# Reshaping a nanobody against an MmcQ/YjbR family protein

The target is an MmcQ/YjbR family DNA-binding protein from Myxococcota.

Target sequence: MAAPRKTDKTADALRERALEYPETEEHFPWGERAIKVKGKVFLFLRADKTGLGLSLKLPLSGPDALREDFAEPTGYGLGKSGWVSFRFAPTVTPPTARLLGWLDESFRAVAPKTLVASLPPAKAPPQKRAAAKKAPAKKAATKAKRTAATKAPRR

Starting nanobody, numbered sequentially along the chain: QVQLVESGGGLVQAGGSLRLSCGASGTISKPIMAGWYRQASGKQRELVASIFINGGPSYADSVKGRFTISRDNAKNTVYLQMNSLKPEDTAVYYCKADLLRDNKLNEYWGQGTQVTVSS

All structures and binding effects here are computed, not measured, and may be mistaken.

## 1. What happens with proline in place of Gly35 and serine in place of Leu105?

Prediction: Affinity decreases, so the starting nanobody remains the template, the design each candidate is built on and compared with.

In the binder's CDR3 loop, Leu105 lies against target Pro29, Val41 and Phe44, whereas serine finds no lasting partner. Pro35 in CDR1 improves on glycine's faint contact with target Trp30, but the pose shifts. Losing leucine's hydrophobic cover is a plausible cost, though either change could be responsible.

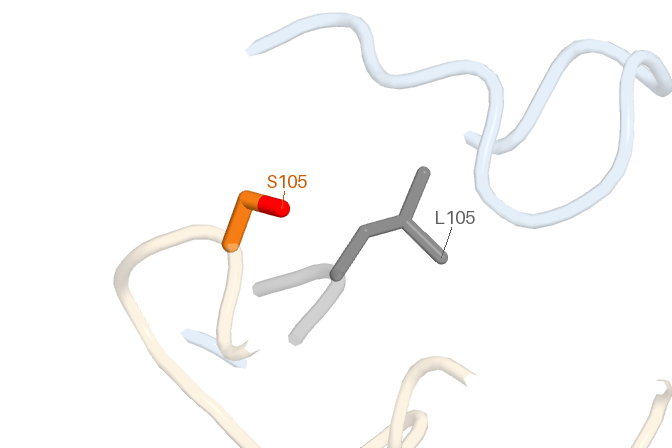
Serine in place of Leu105, with the old binder overlaid on the new pose and no target residue near enough to draw; close-ups show old side chains gray, new ones orange and target residues blue. Throughout, dashed lines are the polar contacts of just the one model drawn; some don't hold up in repeat predictions, and the text doesn't count them.

## 2. How does the binder fare with valine in place of Pro31 and glycine in place of Lys104?

Prediction: This candidate is far less likely to bind, by the model.

Pro31 in CDR1 only grazes target Tyr76, as Lys104 in CDR3 does target Gly39 and Lys40. Such light contacts do not explain why the candidate cannot be placed reliably. Both changes may loosen the loops.

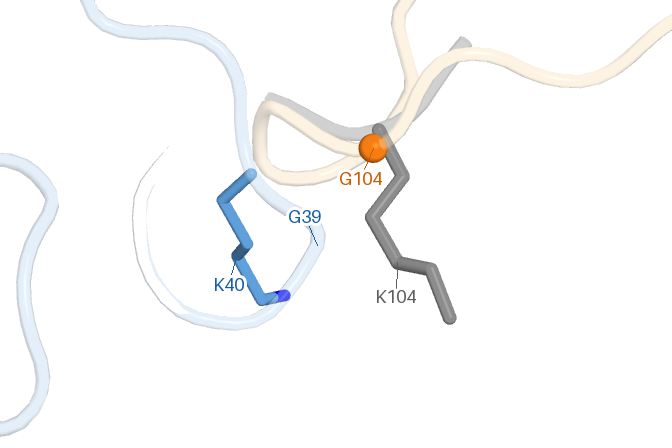
Glycine in place of Lys104, beside target Gly39 and Lys40.

## 3. What about tyrosine in place of Ile32 and glutamate in place of Asp98?

Prediction: Affinity falls.

Binder Ile32 touches target Phe44 and Leu78, while tyrosine keeps only Phe44. In CDR3, Asp98 rests against target Trp30 and hydrogen-bonds to it, but glutamate merely brushes target Pro29. The longer acid may be poorly placed for that bond, although the changes are not tested separately.

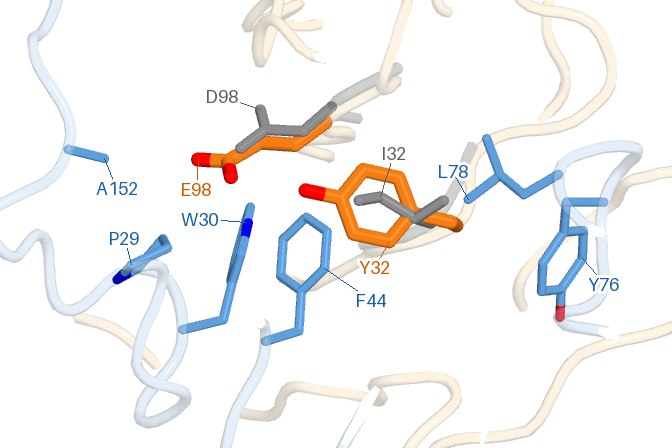
Tyrosine in place of Ile32 and glutamate in place of Asp98, with target Pro29, Trp30, Phe44, Tyr76 and Leu78.

## 4. What does tyrosine in place of Asn103 do?

Prediction: Affinity is about the same, and the template stays.

This CDR3 residue keeps its contacts with target Lys40 and Val110, its hydrogen bond to target Lys57 and its backbone pairing with target Val41. The ring gives up a hydrogen bond to target Trp83 and leans on Trp83 and Lys57, apparently an even trade.

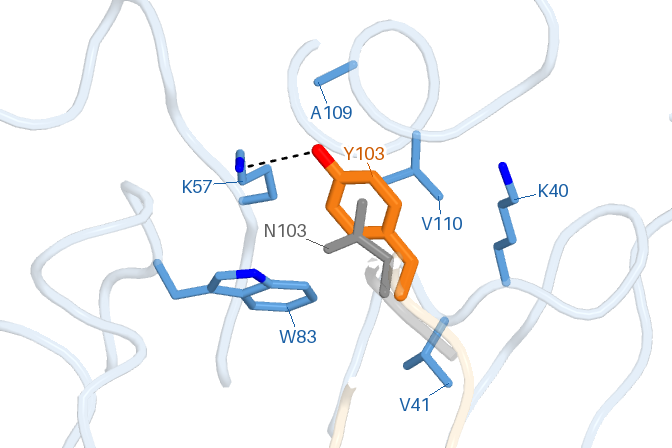
Tyrosine in place of Asn103, among target Lys40, Val41, Lys57, Trp83 and Val110.

## 5. And threonine in place of Ser50?

Prediction: The candidate is about as likely to bind as the template, which is retained.

Either small side chain sits against target Trp30 from CDR2, so there seems to be room for an extra methyl group. Binder Phe52 loses contact with target Phe44, and binder Arg71 its hydrogen bond to target Tyr76, at no evident net cost.

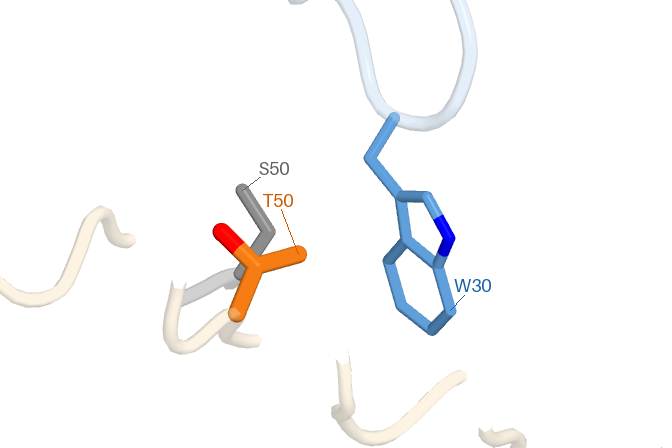
Threonine in place of Ser50, next to target Trp30.

## 6. What follows from leucine in place of Pro31 and valine in place of Ile32?

Prediction: Affinity increases, and this candidate becomes the template.

Leu31 lies against target Tyr76 and forms a backbone hydrogen bond with it. Unlike proline, leucine has a backbone NH to offer, which may help CDR1 settle here. Val32 keeps target Phe44 but releases Leu78, while binder Lys30 picks up Leu78 and pairs with the Tyr76 backbone. The credit belongs to the two changes together.

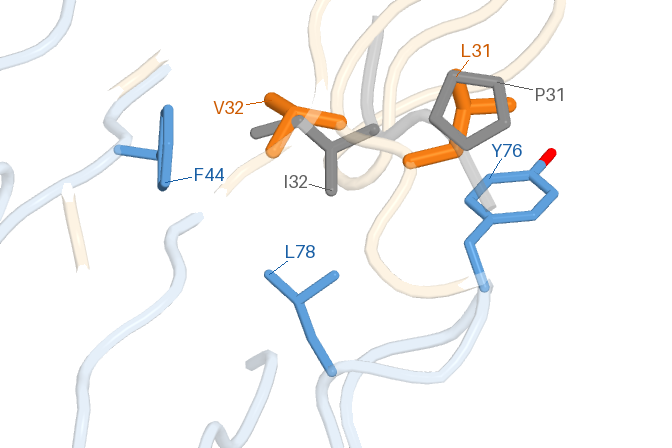
Leucine in place of Pro31 and valine in place of Ile32, with target Phe44, Tyr76 and Leu78.

## 7. What comes of phenylalanine in place of Ile28 and arginine in place of Leu105?

Prediction: Affinity drops sharply.

The model finds no dependable binding arrangement. Ile28 in CDR1 has no regular target partner, but binder Leu105 covers target Pro29, Val41 and Phe44. Arginine's charge probably suits that nonpolar patch badly, consistent with the serine candidate, though both come with a second change.

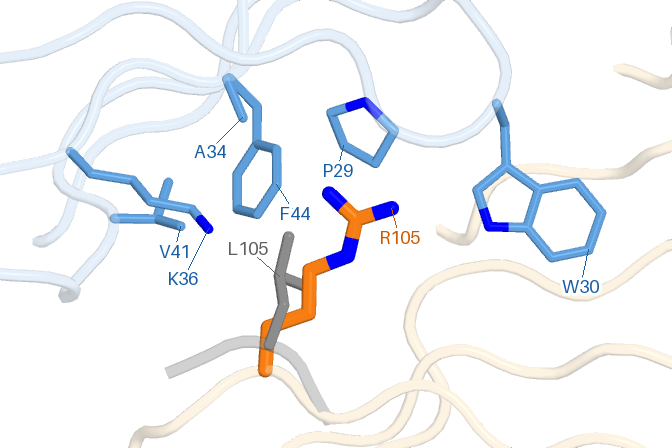
Arginine in place of Leu105, overlaid on the template's pose near target Pro29, Val41 and Phe44.

## 8. How about proline in place of Gly56?

Prediction: The model finds this candidate more likely to bind, making it the new template.

Both residues only skim target Arg46, so proline may act by stiffening CDR2. Binder Phe52 gains contact with target Trp30 and a backbone hydrogen bond to target Tyr76. Meanwhile, binder Val32 trades target Phe44 for Leu78, and binder Lys30 and Leu31 loosen their hold on Tyr76.

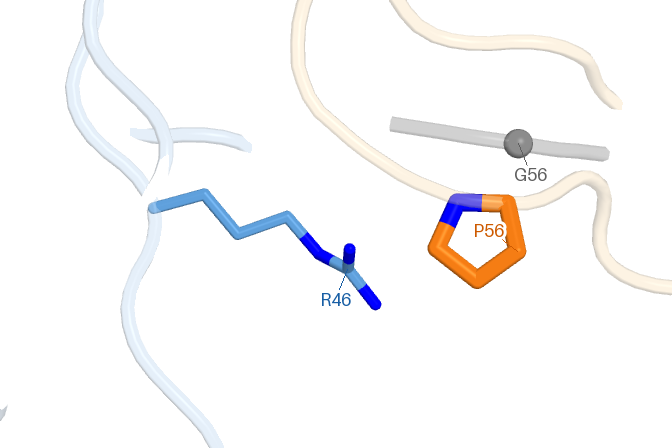
Proline in place of Gly56, near target Arg46.

## 9. Does leucine in place of Asn103 make a difference?

Prediction: Affinity is essentially unchanged, as is the template.

Leucine swaps the hydrogen bond to target Trp83 for nonpolar contact, keeping target Lys40, Val110 and the backbone pairing with Val41. Asparagine, tyrosine and leucine all preserve that pairing, which suggests it matters more than the side chain.

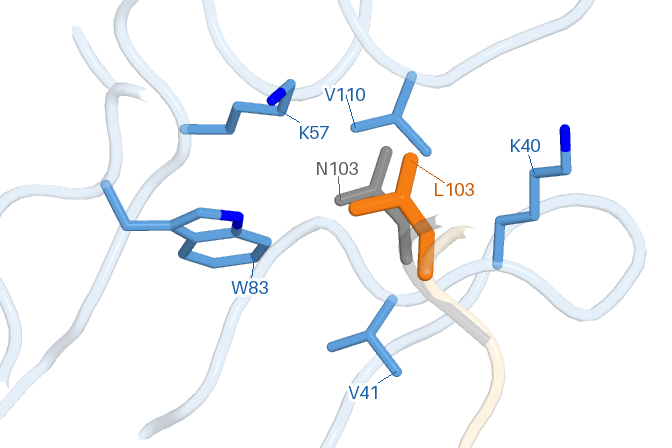
Leucine in place of Asn103, among target Lys40, Val41, Lys57, Trp83 and Val110.

## 10. What is the effect of tyrosine in place of Leu31 and isoleucine in place of Leu100?

Prediction: The candidate is less likely to bind.

Tyr31 loses even leucine's slight touch on target Tyr76. In CDR3, Ile100 keeps target Leu78 and adds Phe44. Elsewhere, binder Ile53 and Asn54 lose their hydrogen bonds to target Glu32, which may outweigh the added contact. Neither change can be singled out.

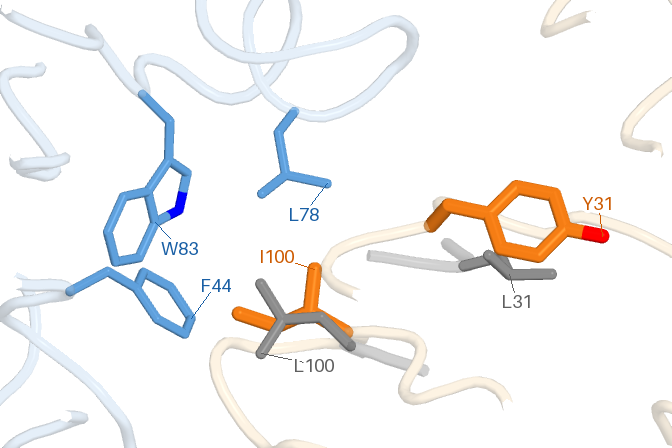
Tyrosine in place of Leu31 and isoleucine in place of Leu100, with target Phe44, Leu78 and Trp83.

## 11. What happens with leucine in place of Ile53?

Prediction: This change lowers affinity.

In CDR2, Ile53 fits against target Phe44, Thr74 and Tyr76, and its backbone hydrogen-bonds to target Glu32. Leucine retains only Phe44, and neighboring binder Phe52 loses target Trp30 and Tyr76. The two side chains are similarly hydrophobic, so isoleucine's branching close to the backbone is probably what suits this site.

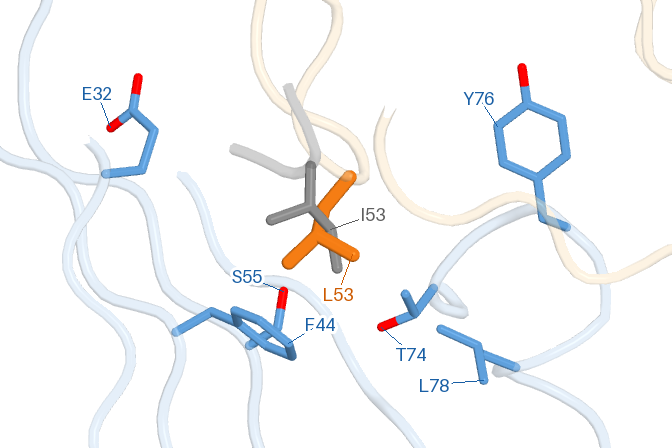
Leucine in place of Ile53, with target Glu32, Phe44, Thr74 and Tyr76.

## 12. How do asparagine in place of Gly35 and valine in place of Ser50 fare?

Prediction: Affinity decreases greatly.

Val50 still meets target Trp30, Asn35 loses glycine's marginal contact with it, and binder Lys30 leaves target Leu78. These differences hardly account for so large a fall. Both candidates that replace Gly35 do worse, hinting at little room there, but neither isolates that change.

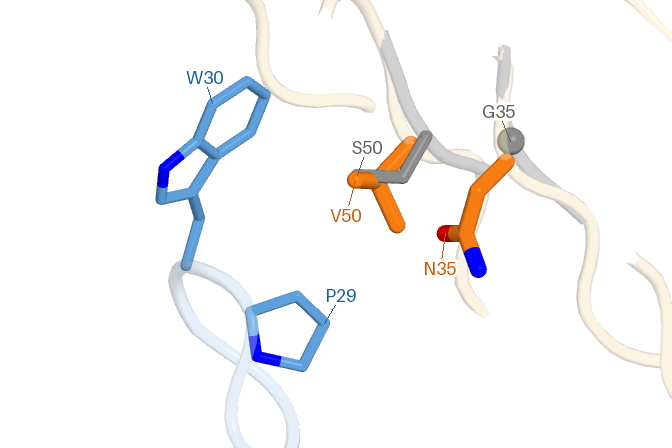
Asparagine in place of Gly35 and valine in place of Ser50, near target Pro29 and Trp30, with the old binder overlaid on the new pose.

## 13. What about alanine in place of Pro56?

Prediction: Binding becomes less likely, by the model.

Alanine, like proline, scarcely reaches target Arg46. However, binder Phe52 loses target Trp30 and its bond to Tyr76, and binder Ile53 loses its bond to target Glu32. Proline now beats both glycine and alanine, supporting the idea that its ring holds CDR2 in a useful shape.

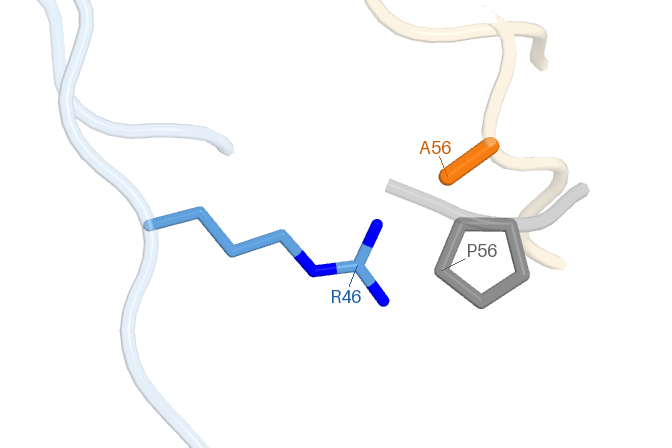
Alanine in place of Pro56, near target Arg46.

## 14. What does asparagine in place of Asp102 do?

Prediction: Affinity holds roughly steady, and the template is kept.

Either residue at this CDR3 position makes only glancing contact with target Lys40. Removing the negative charge matters little, suggesting there is no important salt bridge to lose.

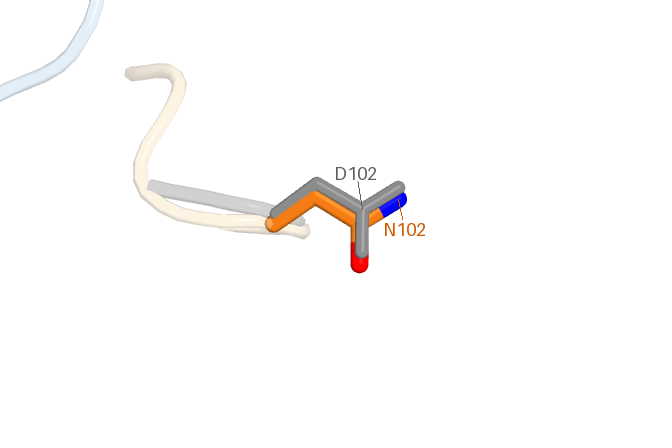
Asparagine in place of Asp102, with no target residue near enough to draw.

## 15. What follows from leucine in place of Phe52 and leucine in place of Asn54?

Prediction: Affinity rises, and the candidate becomes the template.

Binder Leu52 preserves phenylalanine's contacts with target Trp30, Glu32 and Tyr76. Binder Leu54 gives up asparagine's side-chain hydrogen bonds to target Glu32 and Ser55, but spreads beyond target Gly53 and Leu54 to touch Glu32, Phe44, Leu45 and Arg46. Its backbone still bonds to Glu32 and switches from Arg46 to target Arg87, while binder Gly55 adds a backbone bond to Glu32. Burying more nonpolar surface may explain the gain, though the changes are only tested together.

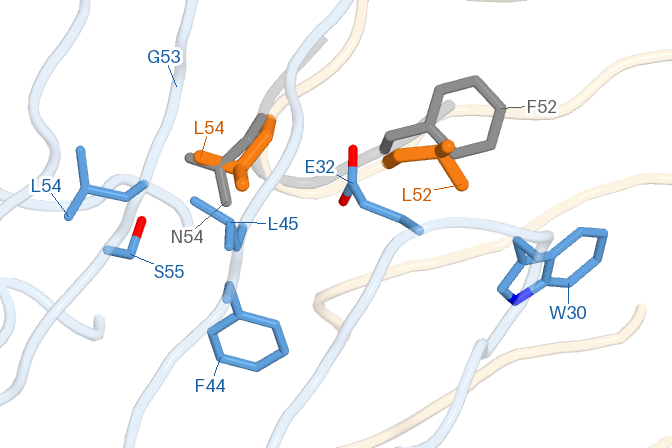
Leucine in place of both Phe52 and Asn54, with target Trp30, Glu32, Phe44, Leu45, Gly53, Leu54 and Ser55.

## What this target wants from a binder

Candidate 15 is the best overall, carrying forward Leu31, Val32, Leu52, Leu54 and Pro56. Its interface is modelled with confidence, and its predicted affinity is far above the starting nanobody's.

Final sequence: QVQLVESGGGLVQAGGSLRLSCGASGTISKLVMAGWYRQASGKQRELVASILILGPPSYADSVKGRFTISRDNAKNTVYLQMNSLKPEDTAVYYCKADLLRDNKLNEYWGQGTQVTVSS

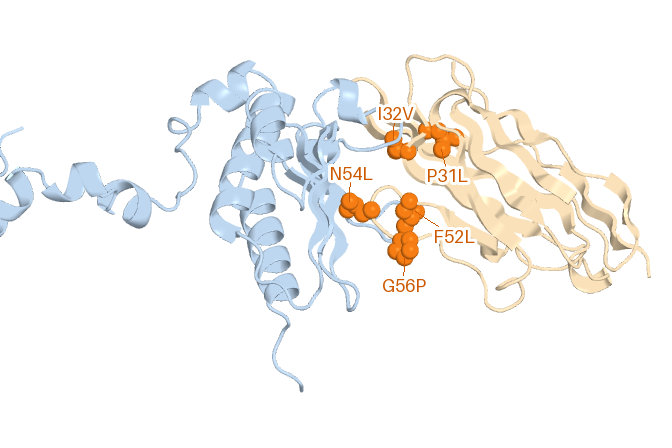
The final complex, with the target pale blue, the binder pale orange and side chains that differ from the start as orange spheres.

The predictions favor a firmly shaped, hydrophobic CDR2: isoleucine at 53 against target Phe44 and Tyr76, leucines at 52 and 54 as a pair, and proline at 56, with the loop's backbone hydrogen-bonding to target Glu32. In CDR1, they favor leucine at 31 together with valine at 32, beside target Tyr76 and Leu78.

Target Trp30 is surrounded by binder Met33, Tyr37, Leu47, Ser50, Leu52 and Lys96, with a hydrogen bond from Asp98. In CDR3, Leu100 and Leu105 supply nonpolar contact, while position 103 pairs with the backbone of target Val41 and tolerates varied side chains. Threonine at 50 and asparagine at 102 also look neutral.

The predictions argue against leucine at 53 and glycine or alanine at 56. On weaker evidence from paired changes, they also discourage replacing Gly35, lengthening Asp98, putting tyrosine at 31 or 32, glycine at 104, or a polar or charged side chain at 105.